# A minibinder for a TIGR01244 family protein

The target is a TIGR01244 family protein from Rhodobacterales.

Target sequence: MDIRPLTDTFAVSPQITSADVAEIAAAGYRTVICNRPDDEVPPFVRAAEIRQAVEDAGLTFVDIPIVSRNISRSDIRRQREAILASDGPVLAYCASGTRSTITWMFGALESSTPEELIERAVKAGYPLGDLLPQLQTAAKSF

Starting binder, 64 residues: PEFSEKQRREIFEWLLRLIERNGGRISPEELFRRLFSAVNSSERYYEYLRETFREFQREMRRRQ

The predicted pose of the binder on its target:
């Protein structure tokens, strides 16, 4: 399992399978967010299959599919709301974890600086420094 | 983790659809890369995916 923490309460990972869910639960996560659209994957790793395993383990599953290179304001809002609604740490996944990370960064601007968010992403293995201007521009709306 | 017979069939059908969507113009190397990314890009799945992909290639040869 390749879990990449961004904060004490939020982590991302590459694509998971149903077999990974026991490890996710044992690590203390309470909510799993799927950011992977179903048309990117074979049936046995589609959202419904992963949801079944997550809910069978007593965890919450949220399906917020995000199309690559097309992260909307609605995606950002839904991701933020799902993180806030969780009764414990949240794991979000997509193909590599990059879409999950970017979406989280834009949703975290009310409580963290763009520079801090970039630093957390880089430490987790996501070299997103080029997003700094976009994050700085978005932060001015608060 | 070993793939079940059902999972292997789902991978085969998914690979066939991917080839069709690309008009038959996708290299075996690119096809495998997309499979690896789609299912799980961790090292523990690599050998299982590689073996499944070899089975797919053998099956495609039989159909020629």
């Amino acid at each position: 399992m390749d879990i990449r923490p961004l904060t004490d309460t939020f982590a991302v990972s590459p694509q998971i399978t149903s077999a990974d869910v026991a490890e996710i639960a044992a690590a203390g996560y309470r909510t799993v967010i799927c950011n992977r659209p179903d048309d990117e994957v074979p049936p046995f790793v589609r959202a419904a299959e992963i949801r079944q395993a997550v809910e069978d383990a007593g965890l919450t599953f949220v399906d917020i599919p995000i199309v690559s290179r097309n992260i909307s304001r609605s995606d950002i809002r839904r991701q933020r709301e799902a993180i806030l609604a969780s009764d414990g740490p949240v794991l979000a996944y997509c193909a590599s974890g990059t879409r999950s990370t970017i979406t989280w960064m834009f949703g975290a601007l009310e409580s963290s600086t763009p520079e801090e968010l970039i630093e957390r992403a880089v430490k987790a293995g996501y070299p997103l420094g080029d997003l700094l201007p976009q994050l700085q521009t978005a932060a001015k709306s608060f | 983790p070993e793939f079940s017979e059902k999972q292997r069939r789902e991978i085969f059908e998914w690979l066939l659809r991917l080839i069709e969507r690309n008009g038959g113009r996708i290299s075996p190397e690119e096809l495998f890369r997309r499979l690896f990314s789609a299912v799980n890009s961790s090292e523990r799945y690599y050998e299982y995916l590689r073996e499944t992909f070899r089975e797919f290639q053998r099956e495609m040869r039989r159909r020629q």

All structures and binding outcomes here are computed predictions, not measurements.

## Contacts along the three helices

Does W14M/S37D make the binder worse than the starting design? Prediction: yes, it binds worse.

In the binder's first helix, W14 rests against target V41 and P42, while the backbone of S37, in the second helix, hydrogen-bonds to target R36. Methionine lacks tryptophan's broad ring, and aspartate adds a charge. Either could matter, but the candidate cannot be placed reliably on the target, so its own contacts are unknown.

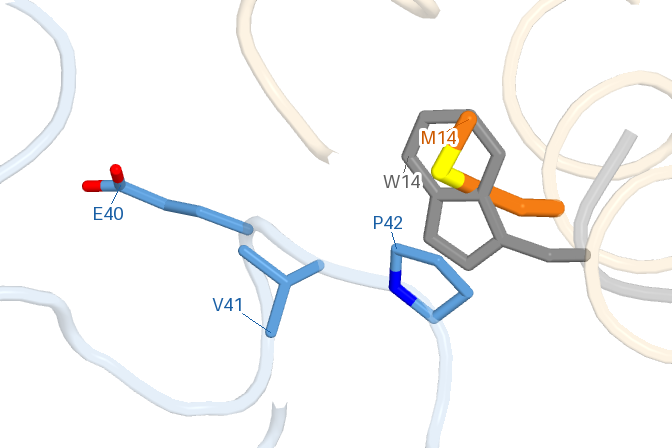
W14M beside target E40, V41 and P42, with the old side chain gray, the new one orange and target residues blue. Here and below, any dashes link polar atoms that lie close in one sampled model; some don't hold up in repeat predictions, and the text doesn't count them.

Does I11D/R44N bind more tightly than the best design so far, still the starting one? Prediction: no, binding is far weaker.

Binder I11, in the first helix, lies against target F44, and binder R44, in the third, forms a salt bridge with target D20. Aspartate is costly to bury against an aromatic ring, and neutral asparagine cannot form a salt bridge. Both may help explain why no dependable pose emerges.

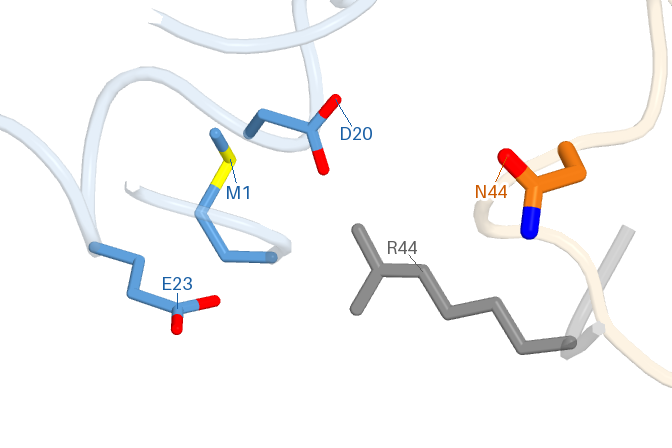
R44N near target M1, D20 and E23, with the candidate laid onto the earlier design's pose.

Does I11L/A38S give the target a stronger partner? Prediction: no, a weaker one.

Leucine keeps binder position 11 hydrophobic but branches differently, which may alter its fit against target F44. Binder A38, in the second helix, lightly brushes target Q15, R36, E40, V41, P42 and V45, and serine brings a hydroxyl into that close space. Mild as both substitutions look, the binding mode becomes uncertain.

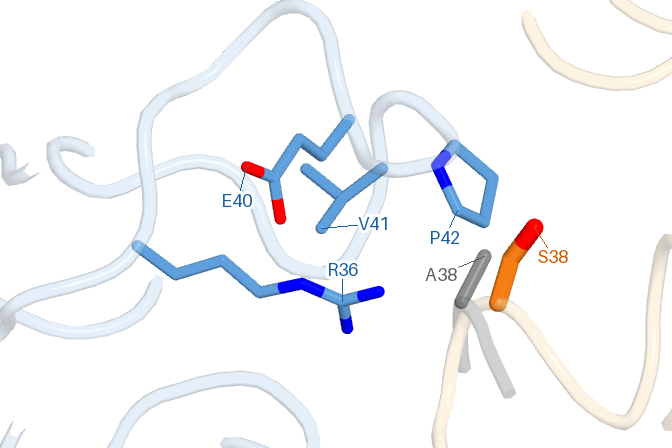
A38S among target R36, E40, V41 and P42.

Is the binder worse after F3Y/Y45L? Prediction: yes, it binds far worse.

Binder F3, in the opening loop, leans on target F44. Binder Y45, in the third helix, both packs against target T17 and hydrogen-bonds to it. The candidate adds a hydroxyl to a nonpolar contact and removes the ring and hydroxyl from a partly polar one. With no convincing complex to inspect, the two effects cannot be separated.

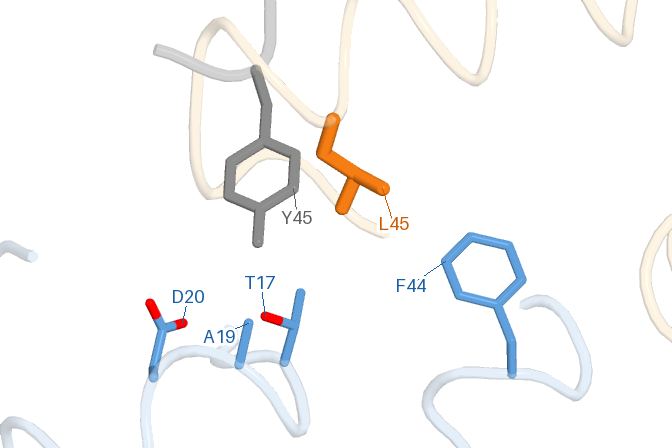
Y45L with target T17, A19, D20 and F44.

## Around the target's V41–F44 loop

Does E10R/R21K/V39A tighten binding? Prediction: no, binding is much weaker.

In the first helix, binder E10 sits against target P43 and hydrogen-bonds to the backbone of target F44, while binder R21 only grazes target D39. Binder V39, in the second helix, covers target P42 and F44. Reversing the charge at 10 and shrinking 39 seem likelier causes than the conservative lysine, though the model offers no firm pose to check.

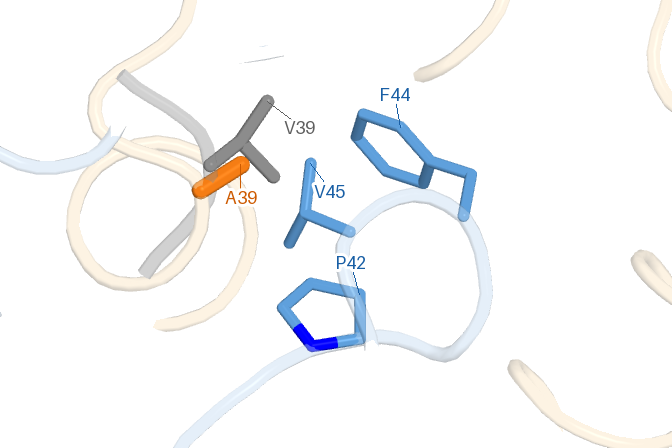
V39A next to target P42, F44 and V45.

Would S37D/V39E/S41F make a stronger partner for the target? Prediction: no, a far weaker one.

Aspartate again replaces binder S37 near target R36, glutamate puts a charge where binder V39 meets target P42 and F44, and a large ring replaces binder S41, a loop residue just within reach of target P14. Buried charge or crowding could explain why the binder finds no clear position.

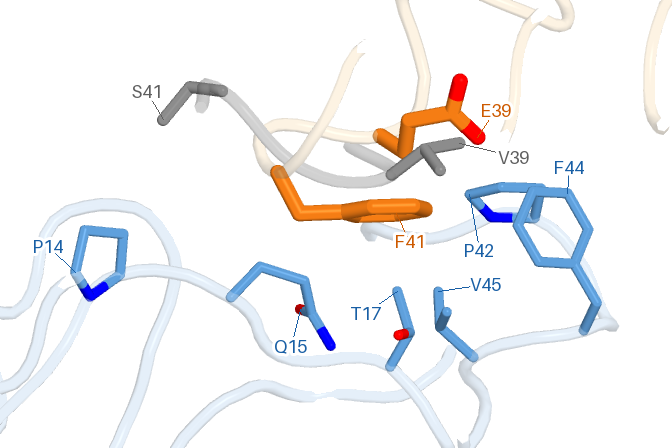
V39E and S41F with target P14, Q15, T17, P42, F44 and V45.

Does F3H/W14Y/A38I leave us with a worse binder? Prediction: yes, it binds much worse.

Histidine offers target F44 a more polar ring than binder F3 does, and tyrosine offers target V41 and P42 less surface than binder W14. Isoleucine, meanwhile, needs much more room than binder A38. The modelled placement is unreliable, but the result suggests that keeping rings aromatic does not guarantee a fit.

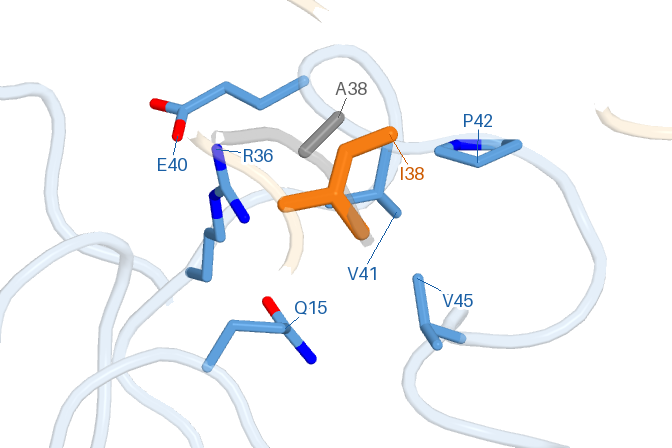
A38I surrounded by target Q15, R36, E40, V41, P42 and V45.

Does the Q7M/W14M candidate hold the target more tightly? Prediction: no, binding is weaker.

Binder Q7, in the first helix, lies against target F44, where methionine might seem a reasonable match. Binder position 14 again gives up its ring over target V41 and P42, and again the pose is in doubt. Both W14M candidates lose ground, which points toward the tryptophan without isolating it.

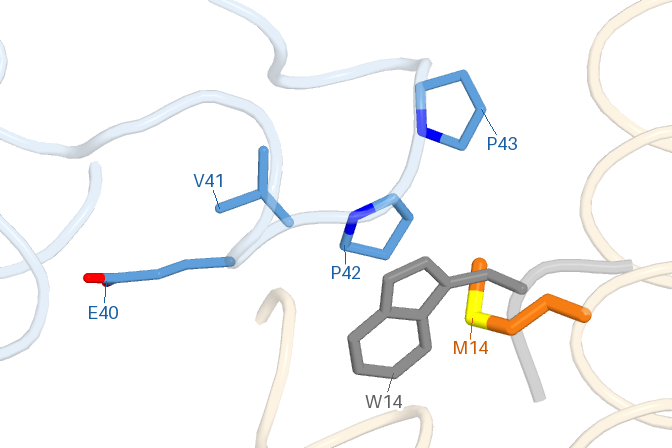
W14M alongside target E40, V41, P42 and P43.

## The contacts with target T17, P43 and F44

Does F3I/Y45F offer the target a stronger partner? Prediction: no, a much weaker one.

Isoleucine removes the binder ring that meets target F44. Phenylalanine keeps the ring at binder position 45 but lacks the hydroxyl for a hydrogen bond to target T17. Leucine lacks it too, so that bond may matter, although both candidates also replace F3 and neither yields a trustworthy complex.

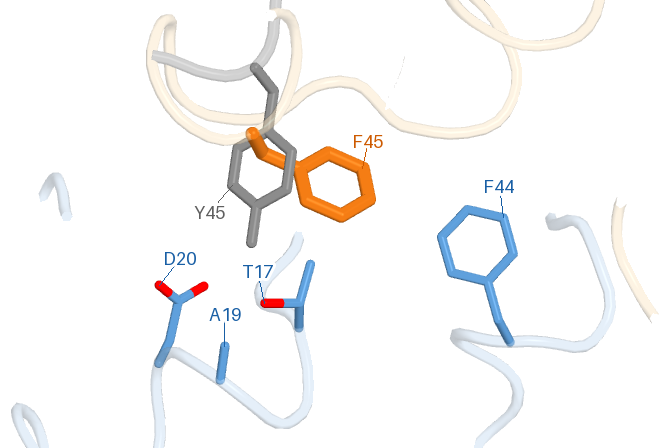
Y45F near target T17, A19, D20 and F44.

Is binding worse with E10L/I11V? Prediction: yes, far worse.

Leucine at binder position 10 could still touch target P43, but its side chain cannot hydrogen-bond to the backbone of target F44. Valine shortens binder position 11, which meets the ring of that same residue. No arrangement is well supported, perhaps because both holds on target F44 loosen together.

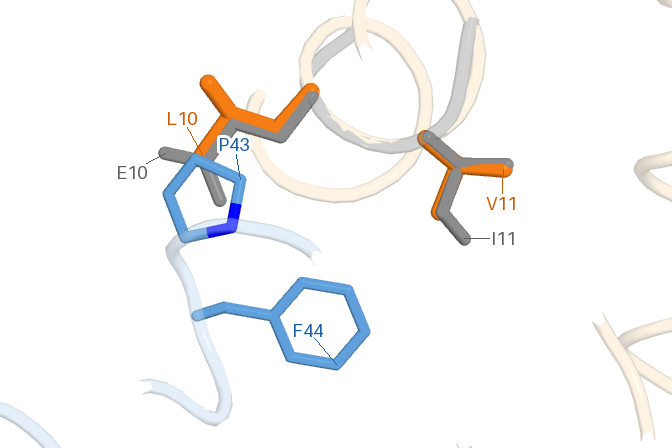
E10L and I11V by target P43 and F44, with the candidate laid onto the earlier design's pose.

## The second helix near target R36

Does E10R/A38Q bind more tightly than the best design so far? Prediction: no, binding is far weaker.

Arginine donates hydrogen bonds, so it is a poor stand-in for binder E10, an acceptor, at the backbone of target F44. Glutamine places a long polar chain where binder A38 tucks in near target R36 and V41. Either mismatch could account for the unresolved pose.

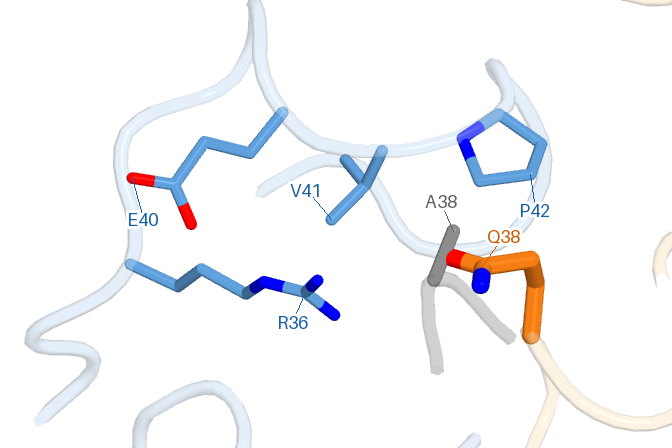
A38Q facing target R36, E40, V41 and P42.

Does the target gain a stronger partner from S37A/A38M/R44Y? Prediction: no, a far weaker one.

Binder S37 bonds to target R36 through its backbone, which alanine could in principle still do. Methionine, however, may crowd binder position 38, and tyrosine at binder position 44 gives up the salt bridge to target D20. These are inferences from the starting complex, since this candidate has no settled placement.

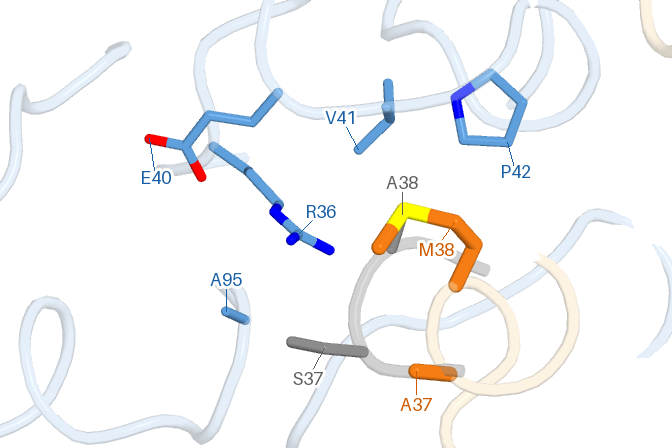
A38M and S37A with target R36, E40, V41, P42 and A95.

Does F3L/A38G/R44M make the binder worse? Prediction: yes, it binds far worse.

Leucine replaces the binder ring against target F44, methionine removes the charge paired with target D20, and glycine strips away binder A38's methyl group and may loosen its helix. The pose is again uncertain. Smaller and larger residues at 38 have now both accompanied losses, always with other substitutions. The starting design remains the best so far.

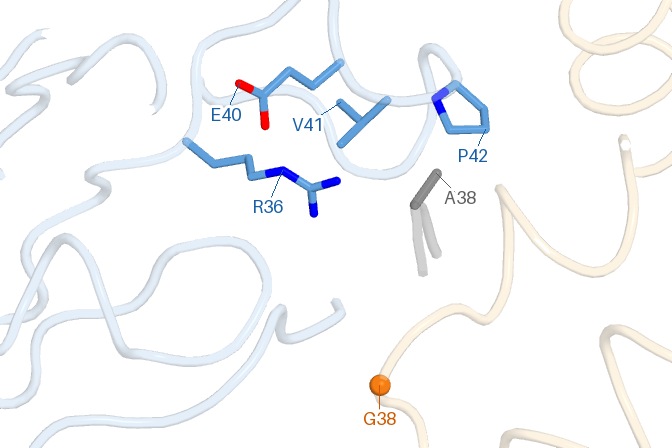
A38G near target R36, E40, V41 and P42, with the candidate laid onto the earlier design's pose.

## The opening loop and the helices beyond it

Does S4T/E55A bind the target more tightly? Prediction: yes, it binds more tightly.

Binder position 4 lies in the opening loop and position 55 in the third helix. Neither touches the target consistently before or after, so the contacts do not explain the gain. An effect on the binder's own fold is possible, as alanine suits helices. Both substitutions are carried forward in the new best design so far.

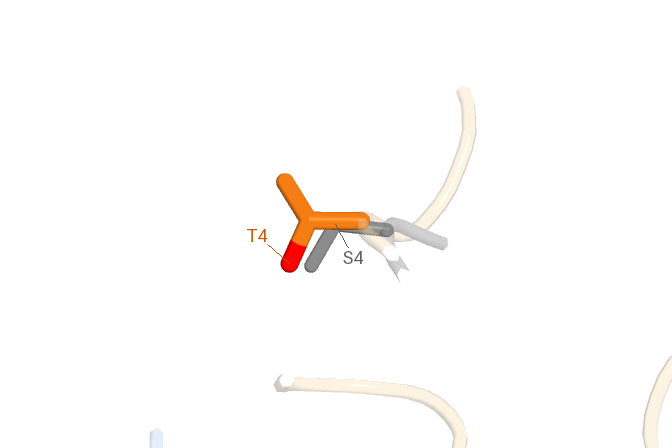
S4T, with no target residue close enough to be drawn.

Does adding Q7K/E10A give the target a stronger partner than the S4T/E55A design? Prediction: no, a far weaker one.

Lysine brings a positive charge to where binder Q7 meets target F44. Alanine at binder position 10 offers little surface to target P43 and no side-chain hydrogen bond to the backbone of target F44. The model cannot dock this candidate with confidence, and neither substitution is kept.

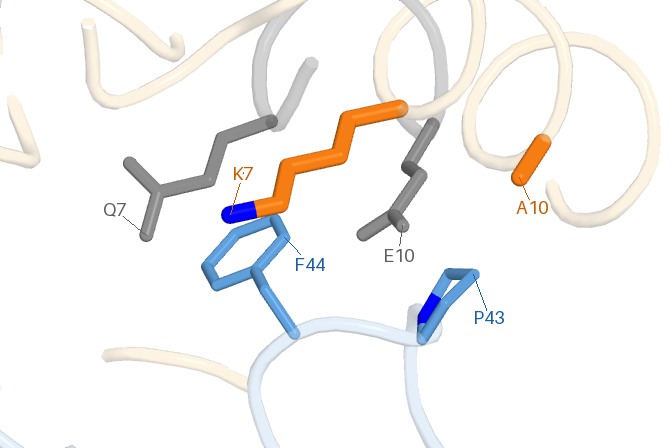
E10A and Q7K beside target P43 and F44.

Is the binder worse after E10Q/R17S than the best design so far? Prediction: no, it binds about the same.

Binder Q10 keeps the contact with target P43 and the hydrogen bond to the backbone of target F44, and also packs against F44. Glutamine shares glutamate's length and an accepting oxygen, unlike arginine, leucine or alanine, so the bond seems to matter more than the charge. Binder R17, in the first helix, sits near the like-charged target R46 in the starting complex, but here neither it nor serine holds a steady contact. The S4T/E55A design stays the best so far.

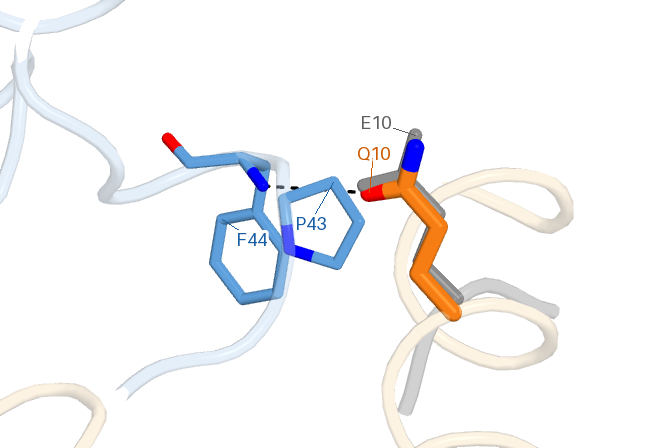
E10Q against target P43 and F44.

Does P1M/E10Q/F36R bind more tightly than the best design so far? Prediction: yes, far more tightly.

At the binder's tip, proline has no lasting contact, whereas M1 reaches target A19, a small nonpolar partner for its flexible chain. Binder Q10 again keeps the backbone hydrogen bond and lies against target P43 and F44. Binder position 36, in the second helix, stays clear of steady contact, though arginine may suit an exposed site better than phenylalanine. The earlier E10Q candidate is level in predicted binding, which hints at a role for P1M or F36R, but none is tested alone. All three are carried forward.

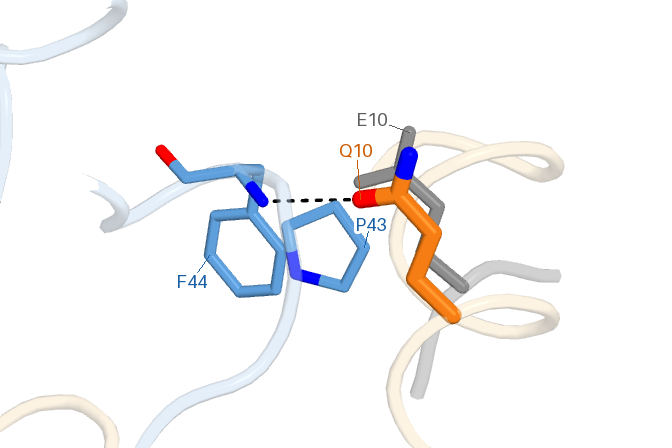
E10Q with target P43 and F44.

## What the target wants

The best design overall carries P1M/S4T/E10Q/F36R/E55A. It is predicted to bind far better than the starting design, and its interface is modelled with confidence.

Final sequence: MEFTEKQRRQIFEWLLRLIERNGGRISPEELFRRLRSAVNSSERYYEYLRETFRAFQREMRRRQ

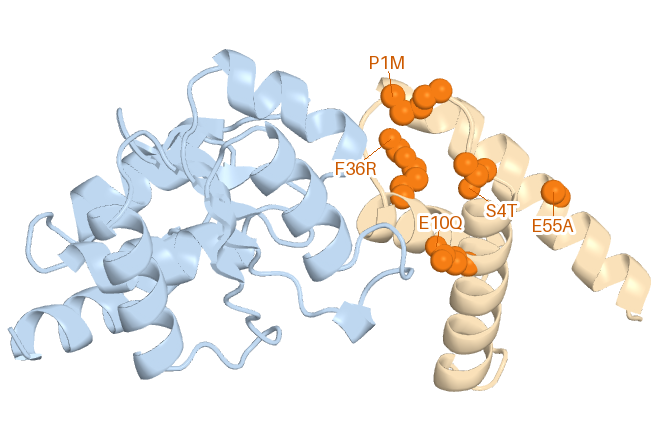
The whole final complex, with the target pale blue, the binder pale orange and side chains that differ from the start as orange spheres.

The predictions favor a close, largely nonpolar fit around the target's V41–F44 loop. Binder F3, Q7, Q10, I11 and V39 gather around target F44, V39 also meets target P42, and the broad ring of W14 covers target E40, V41 and P42. Binder position 10 appears to need a hydrogen-bond acceptor of the right length, either glutamate or glutamine. Alanine suits binder position 38, against target V41.

Beyond that loop, the favored design hydrogen-bonds to the target through the S37 backbone (to target R36), N40 (to target D20) and Y45 (to target T17). Binder R44 supplies a positive charge, paired with target D20 at the start and target E23 in the final model, and binder M1 adds a nonpolar contact with target A19.

The predictions argue against new charges facing the ring of target F44, bulk at binder position 38, smaller side chains at 11, 14 or 39, and losing the F3 ring, the R44 charge or the Y45 hydroxyl. Because every candidate combines substitutions, each warning is an inference. What the predictions favor is preserving this central set of contacts and seeking gains at its edges and elsewhere on the binder.